# Antibody Fv designs against a PemK/MazF family toxin

The target is a type II toxin-antitoxin system PemK/MazF family toxin.

Target sequence: MTQNTPKQGDIVFVDAEPHLDKEYGGHNFNNGNIRRPLIVLSNDDYNEATGMVIGMFVTSSDNFMNEMLKPFADFESGVKGNIVLWQLPTYDAAACHLEVVGHAKSSLVKELKQAATDLFN

Starting Fv, numbered sequentially along each chain: VH: EVQLVESGGGLVQPGRSLRLSCAASGFTFSGYIMNWVRQAPGKGLEWVSGIFRDTGVTSYADSVQGRFTISRDNGKNSLYLQMNSLRAEDTALYFCAKQSYTESPTIGFSVWGQGTMVTVSS VL: QSELTQPRSVSGSPGQSVTISCTGSSSDTEDIYHVHWYQQHPGKAPKLLISGNNNRPSGVPDRFSGSKSGNTASLTISGLQAEDEADYYCQSYDPDKDAFVFGTGTDVTVL

Folding the sequences together gives this model.
Amino acid sequence: MTQNTPKQGDIVFVDAEPHLDKEYGGHNFNNGNIRRPLIVLSNDDYNEATGMVIGMFVTSSDNFMNEMLKPFADFESGVKGNIVLWQLPTYDAAACHLEVVGHAKSSLVKELKQAATDLFN
Amino acid sequence: EVQLVESGGGLVQPGRSLRLSCAASGFTFSGYIMNWVRQAPGKGLEWVSGIFRDTGVTSYADSVQGRFTISRDNGKNSLYLQMNSLRAEDTALYFCAKQSYTESPTIGFSVWGQGTMVTVSS
Amino acid sequence: QSELTQPRSVSGSPGQSVTISCTGSSSDTEDIYHVHWYQQHPGKAPKLLISGNNNRPSGVPDRFSGSKSGNTASLTISGLQAEDEADYYCQSYDPDKDAFVFGTGTDVTVL
């Protein structure tokens, strides 16, 4: 059974590769890839056609730009932290071992899509 | 061995209060979301309430919102349900349930207690 | 609001397959996304059987399988055995209400 065709609004975990300091996705060099929660914003047709997802990370880090953080908690997945509104990371779902663990509120997804759109206006 | 043991059930009159407890052992209690689920005699399962690993985030079924309060004491490995303004329809076996590992697809209520019976009757 | 409808009962002979459906309410504005299944023998606490639509926790026999298509999830028991006689509940989460919902329950009888 494949779980690598996620839907918009899914809460997922992905293998986060080492990144430059400005990208949200760093990890401990001693541990390899870090599993990071991400809320999928790319639409279902895009996800299916490309095998990719675009979304926003949820972080507990306090060494990030605070003005673009939104508090988040989800009872199904147990994911809690702050949604990073500043970045729109893109991952190959199969390559990052994407696992779907929940689904975000409809109203939140709508808000996050607006925040993502605002990055281009 | 992972165990959940509920207590505090009993017979109470409508309009009264009761406090349920759930003692946890065999796992790191503070790392898991905890839930209460009830089952009226001869009926199905009904989720009642859940509480995040810290005590700041809770949720309730519509049927109990405003009357029941879930809480936890991570220092005592204990989960609680304060039930106020009890009604006949609250009569049920109340289970404490551990929500499973949150970083993988095995999400669900992995460990259950045996339940404590609450009967609301005059 | 949210409701998960299951058949009241299903039955089969030993060795046969049975399938239990779990369908989300059309009055719910969201599809069901992830469904968990529980087995409950009489007088016992429920036991997690399938999580995340199709994942079997360690220790659950491989004759139990789950799938989901649209707003309907299914639990299939292949090679039915006497000990499979129990009640079965599906469960989903409604993110708009921050609430878990159990299905109406299905009594499985082994003939």

All structures and outcomes here come from computed predictions, not from measurements.

## 1. Light-chain E30R

Light-chain E30R, in CDR-L1, is predicted to improve binding over the starting design and becomes the reference. Neither Glu30 nor Arg30 holds a steady target contact, so direct contacts do not explain the gain. Elsewhere, heavy-chain Tyr101 gains packing against target Ser77 and Gly78, and heavy-chain Thr102 moves from target Gly78 to Val101, while some light-chain packing is lost.

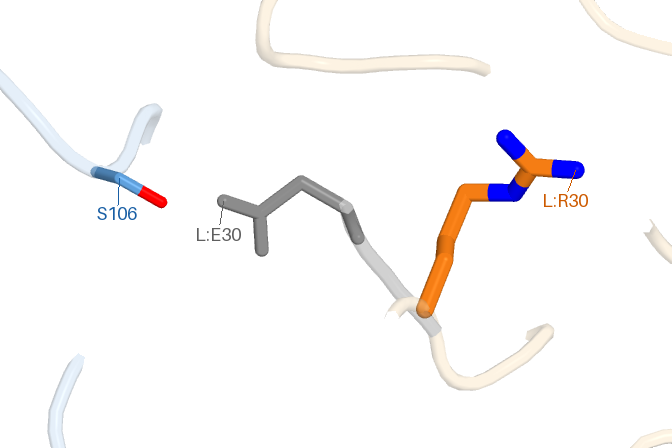
Light-chain E30R, with the old side chain in gray, the new one in orange and target Ser106 in blue. The close-ups each come from a single predicted structure, whose polar contacts are dashed; some don't hold up in repeat predictions, and the text doesn't count them.

## 2. Heavy-chain S104T

With heavy-chain S104T in CDR-H3, the design scores below the reference. Ser104 has no stable target contact, and Thr104 only grazes target Glu99 and Val101. Heavy-chain Thr102 meanwhile loses its packing against Val101, suggesting that the branched side chain disturbs the loop for little return. Ser104 stays.

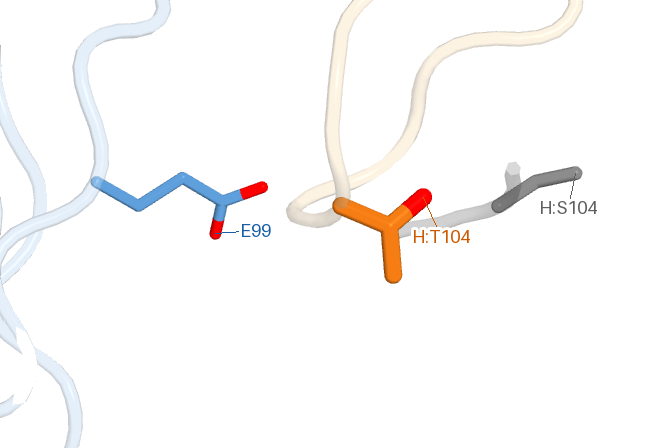
Heavy-chain S104T with target Glu99, the old binder superimposed on the new pose.

## 3. Heavy-chain G50R and S59A

Heavy-chain G50R and S59A, both in CDR-H2, are together computed to be strongly unfavorable and are dropped. In the reference, Gly50 lightly touches target Phe75 and Ser59 packs against it. The variant yields no reliable pose. A long, charged arginine may crowd this hydrophobic ring, but the effects of the two changes cannot be separated.

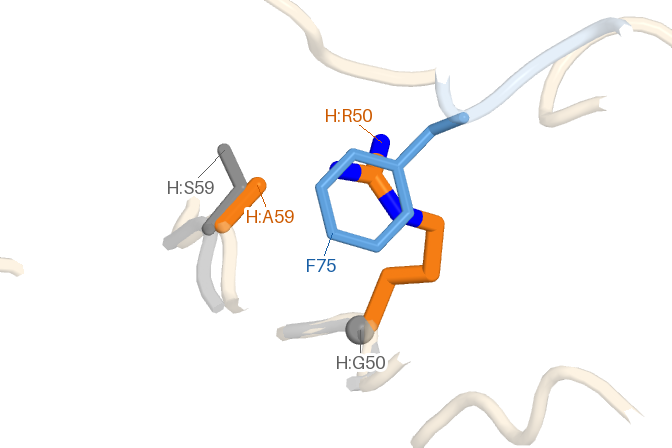
Heavy-chain G50R and S59A with target Phe75, the variant superimposed on the earlier pose.

## 4. Light-chain Y93R

Light-chain Y93R, in CDR-L3, ranks far lower than the reference and is not kept. Tyr93 lies against target Phe75 and Glu76. Arg93 still meets Glu76 and hydrogen-bonds to the target His103 backbone, but leaves Phe75. Light-chain Asp98 now contacts Phe75 and approaches the like-charged target Asp74, while light-chain Asp31 loses a salt bridge to target Lys7. Lost aromatic packing and poorer charge pairing plausibly both contribute.

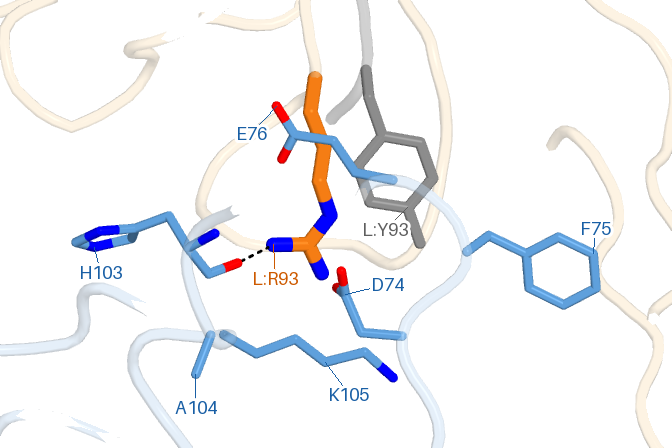
Light-chain Y93R with target Asp74, Phe75, Glu76 and His103 to Lys105.

## 5. Light-chain H34V

The CDR-L1 change, light-chain H34V, is predicted to impair binding, so His34 remains. Histidine packs against target Val101, whereas valine contacts target Glu76 and Gly102. Heavy-chain Ile107 replaces Thr102 against target Val101, and light-chain Tyr33 loses its hydrogen bond to target His103. With contacts both gained and lost, the cause is uncertain, though a short, branched side chain may fit less well than a ring.

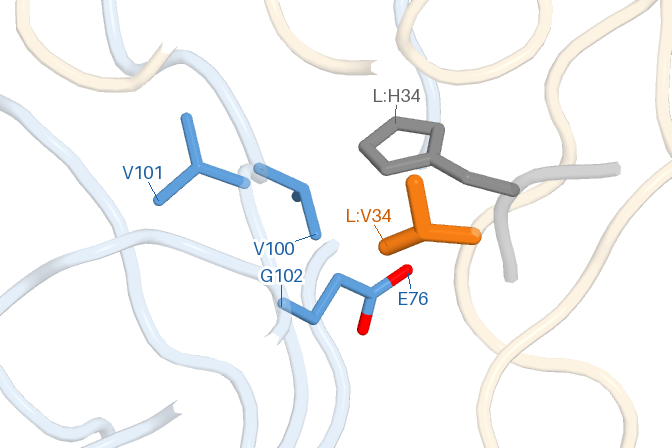
Light-chain H34V with target Glu76, Val100, Val101 and Gly102.

## 6. Heavy-chain I33Y

Heavy-chain I33Y, in CDR-H1, scores far below the reference and is discarded. Ile33 provides a compact hydrophobic surface for target Phe75. The variant cannot be placed with confidence, so its contacts are unknown. The larger tyrosine may take up space that Phe75 needs.

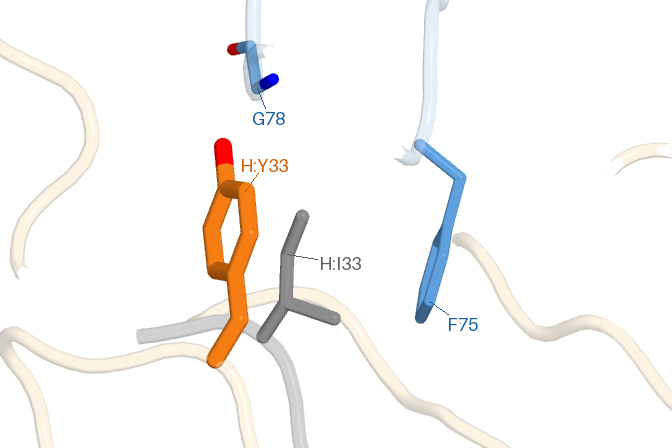
Heavy-chain I33Y with target Phe75 and Gly78.

## 7. Heavy-chain F52T and E103D

Combining heavy-chain F52T in CDR-H2 with E103D in CDR-H3 is predicted to impair binding greatly, and the reference stands. Phe52 spans target Ala73, Asp74, Phe75, Gly78 and Lys80, while Thr52 reaches only Phe75. The pose shifts, and heavy-chain Gln99 loses its hydrogen bond to the Phe75 backbone. Heavy-chain position 103 has no steady target contact before or after, which points to the missing aromatic ring without isolating it.

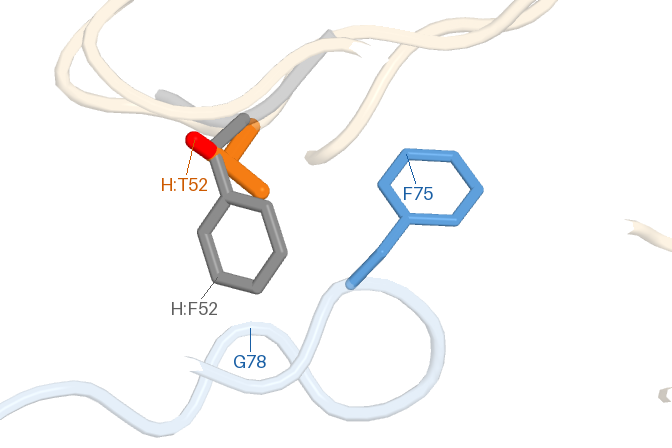
Heavy-chain F52T with target Phe75 and Gly78, the old binder superimposed on the new pose.

## 8. Heavy-chain T106P and light-chain Y33L

Heavy-chain T106P in CDR-H3 and light-chain Y33L in CDR-L1 together rank higher, and both join light-chain E30R in the new reference. Thr106 has no consistent target contact, but Pro106 rests against target Glu76 and Val101. Leu33 gives up the tyrosine's hydrogen bond and packing with target His103 and instead lies against target Val100 and Gly102.

Light-chain Arg30 now packs against target His103 and hydrogen-bonds to target Ser106, and light-chain His34 bonds to the target Val100 backbone. Losses include the salt bridge from light-chain Asp31 to target Lys7. Better nonpolar coverage of the strand carrying Val100 and Val101 may explain the gain, although neither change can be credited alone.

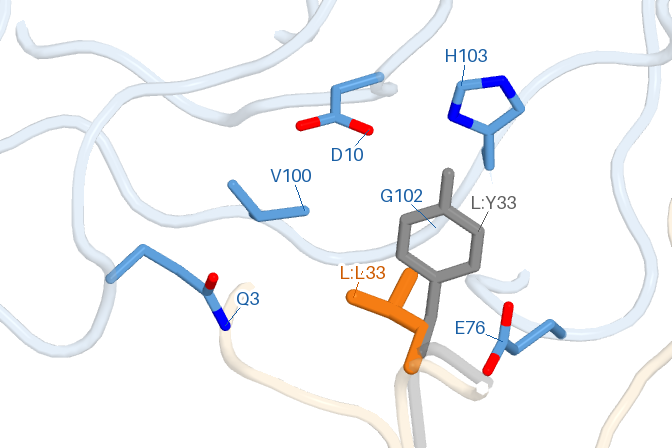
Light-chain Y33L with target residues including Glu76, Val100, Gly102 and His103.

## 9. Light-chain H34F

Light-chain H34F scores about level with the new reference and is not adopted. His34 hydrogen-bonds to target Glu76 and the Val100 backbone and packs against Val101. The phenylalanine side chain cannot form these bonds but contacts both valines, so nonpolar packing may compensate. Together with the valine result on the earlier reference, this suggests that a ring matters more here than polarity.

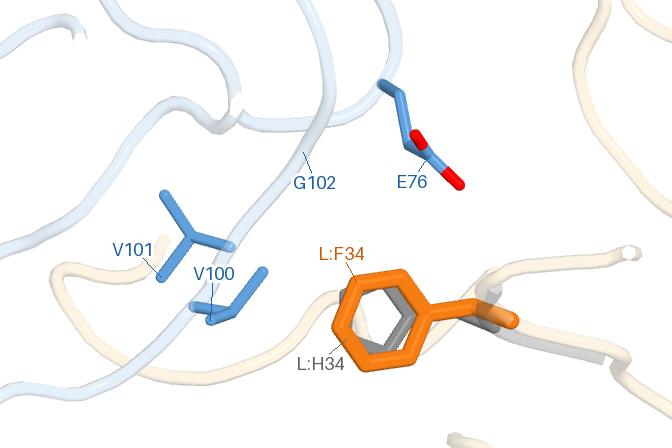
Light-chain H34F with target Glu76, Val100, Val101 and Gly102.

## 10. Heavy-chain E103D

On its own, heavy-chain E103D is computed to be roughly neutral, and Glu103 stays. In this reference Glu103 packs against target Phe13, and the shorter Asp103 preserves both contact and charge. This tolerance supports F52T as the main liability in design 7, although the backgrounds differ.

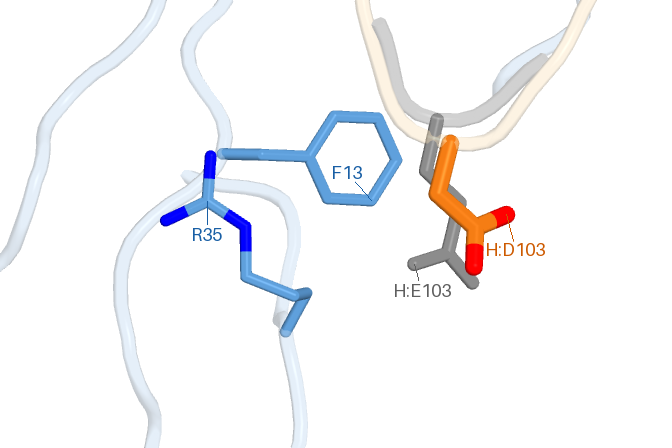
Heavy-chain E103D with target Phe13 and Arg35.

## 11. Heavy-chain D54W and light-chain R30Y

Pairing heavy-chain D54W in CDR-H2 with light-chain R30Y is computed to be unfavorable, and neither is retained. Asp54 forms a salt bridge with target Lys80, whereas Trp54 finds no steady partner. Tyr30 keeps the arginine's packing against target His103 but loses the hydrogen bond to target Ser106. Each aromatic replacement removes a polar interaction, and either or both could account for the decline.

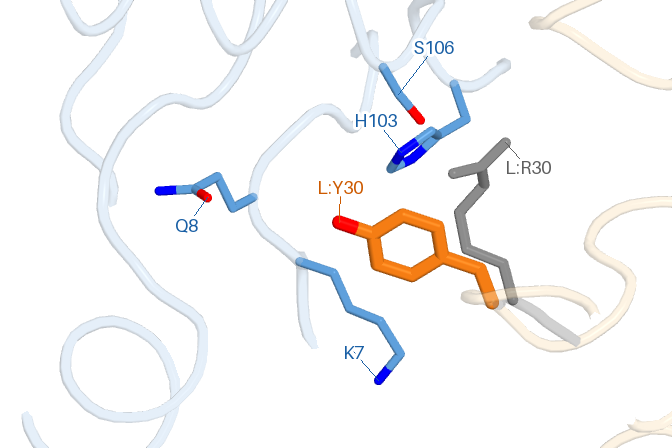
Light-chain R30Y with target Lys7, Gln8, His103 and Ser106.

## 12. Light-chain Y93R

Applied to the current reference, light-chain Y93R again ranks far lower and is rejected. Arg93 forms a salt bridge with target Glu76 and a hydrogen bond to the target His103 backbone, yet lacks the tyrosine's contact with target Phe75. Light-chain Asp98 again nears target Asp74, and light-chain Arg30 and Pro95 lose their packing against His103. The new salt bridge apparently cannot offset the lost ring and the rearranged contacts around it.

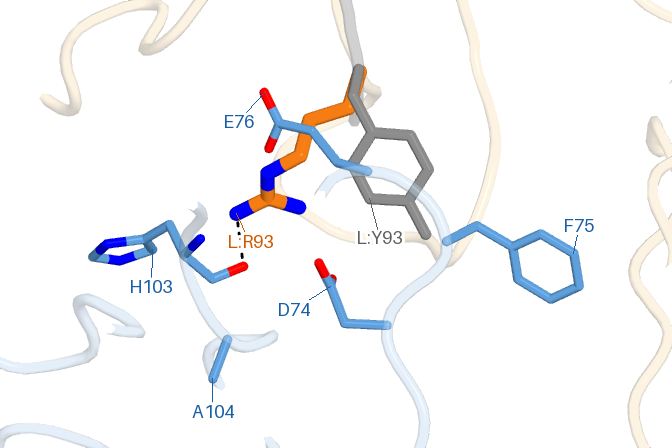
Light-chain Y93R with target Asp74, Phe75, Glu76, His103 and Ala104.

## 13. Light-chain H34F and F100W

Light-chain H34F together with F100W in CDR-L3 leaves predicted binding essentially unchanged, and the reference is kept. Phe34 again trades hydrogen bonds for packing across target Val100 and Val101. Light-chain Phe100 contacts target Phe75 and Glu76, while Trp100 retains only Glu76. Since H34F alone is also neutral, this particular contact with Phe75 appears dispensable when another aromatic residue fills the position.

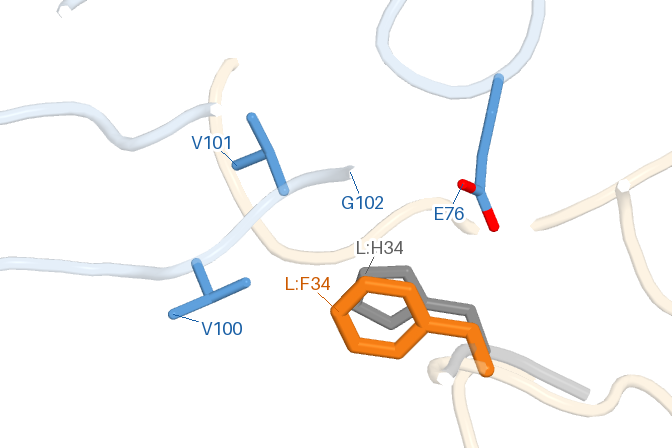
Light-chain H34F with target Glu76 and Val100 to Gly102.

## 14. Heavy-chain G50Y and F52T

The design carrying heavy-chain G50Y and F52T scores far below the reference and is set aside. No dependable pose emerges. Tyrosine adds bulk where Gly50 just reaches target Phe75, and threonine removes the ring that covers the surrounding target surface. Crowding would be consistent with design 3, but position 50 is not changed alone in either case, and F52T might suffice to explain this result.

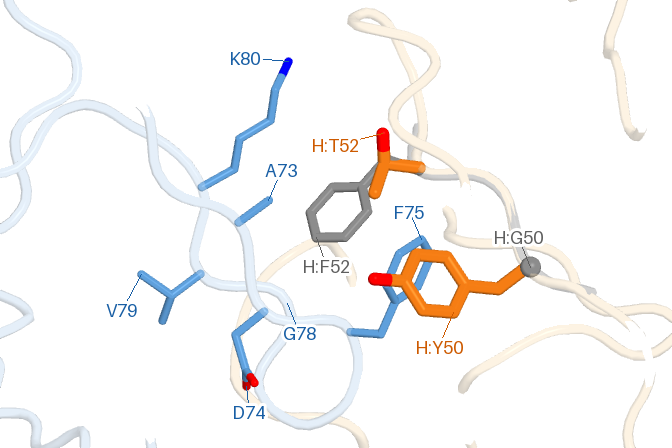
Heavy-chain G50Y and F52T with target Ala73 to Phe75 and Gly78 to Lys80, the variant superimposed on the earlier pose.

## 15. Heavy-chain R53P

Heavy-chain R53P, in CDR-H2, ranks about the same as the reference and is not carried forward. Arg53 hydrogen-bonds to the backbone of target Gly78, while Pro53 makes no lasting target contact. That bond therefore seems to contribute little net benefit.

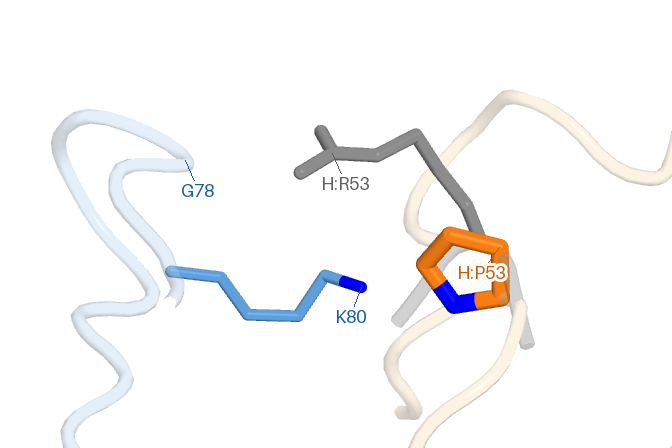
Heavy-chain R53P with target Gly78 and Lys80.

## Final design and target preferences

Design 8 is the best overall, carrying light-chain E30R and Y33L and heavy-chain T106P. It ranks far higher than the starting design, and its interface is predicted with confidence.

Final sequence: VH: EVQLVESGGGLVQPGRSLRLSCAASGFTFSGYIMNWVRQAPGKGLEWVSGIFRDTGVTSYADSVQGRFTISRDNGKNSLYLQMNSLRAEDTALYFCAKQSYTESPPIGFSVWGQGTMVTVSS VL: QSELTQPRSVSGSPGQSVTISCTGSSSDTRDILHVHWYQQHPGKAPKLLISGNNNRPSGVPDRFSGSKSGNTASLTISGLQAEDEADYYCQSYDPDKDAFVFGTGTDVTVL

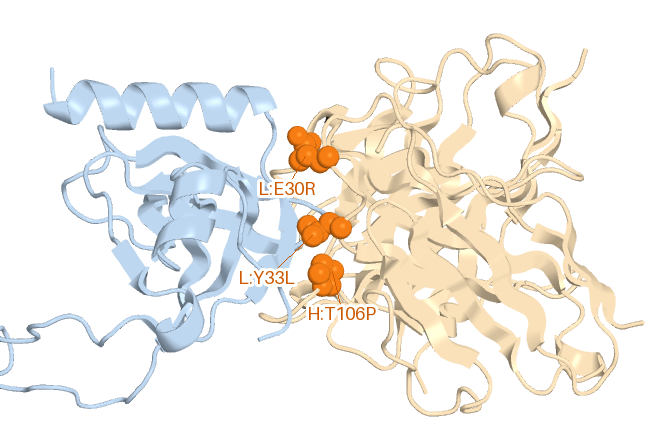
The final complex, with the target in pale blue, the binder in pale orange and side chains that differ from the start as orange spheres.

The predictions favor a closely fitted, largely hydrophobic pocket for the target loop residue Phe75. Aromatic rings at heavy-chain 52 and light-chain 93 appear central, together with a compact aliphatic residue at heavy-chain 33 and probably a small one at heavy-chain 50. Along the target strand from Val100 to His103, they favor heavy-chain Pro106 paired with light-chain Leu33, and either histidine or phenylalanine at light-chain 34. The preferred design also keeps polar partners, with heavy-chain Asp54 facing target Lys80 and light-chain Arg30 reaching target Ser106.

Heavy-chain E103D and R53P are tolerated without predicted gain, as is light-chain F100W alongside H34F. The predictions argue against added bulk on the heavy-chain side of the Phe75 pocket, threonine at heavy-chain 52 or 104, valine at light-chain 34, and arginine at light-chain 93, even when it forms a salt bridge.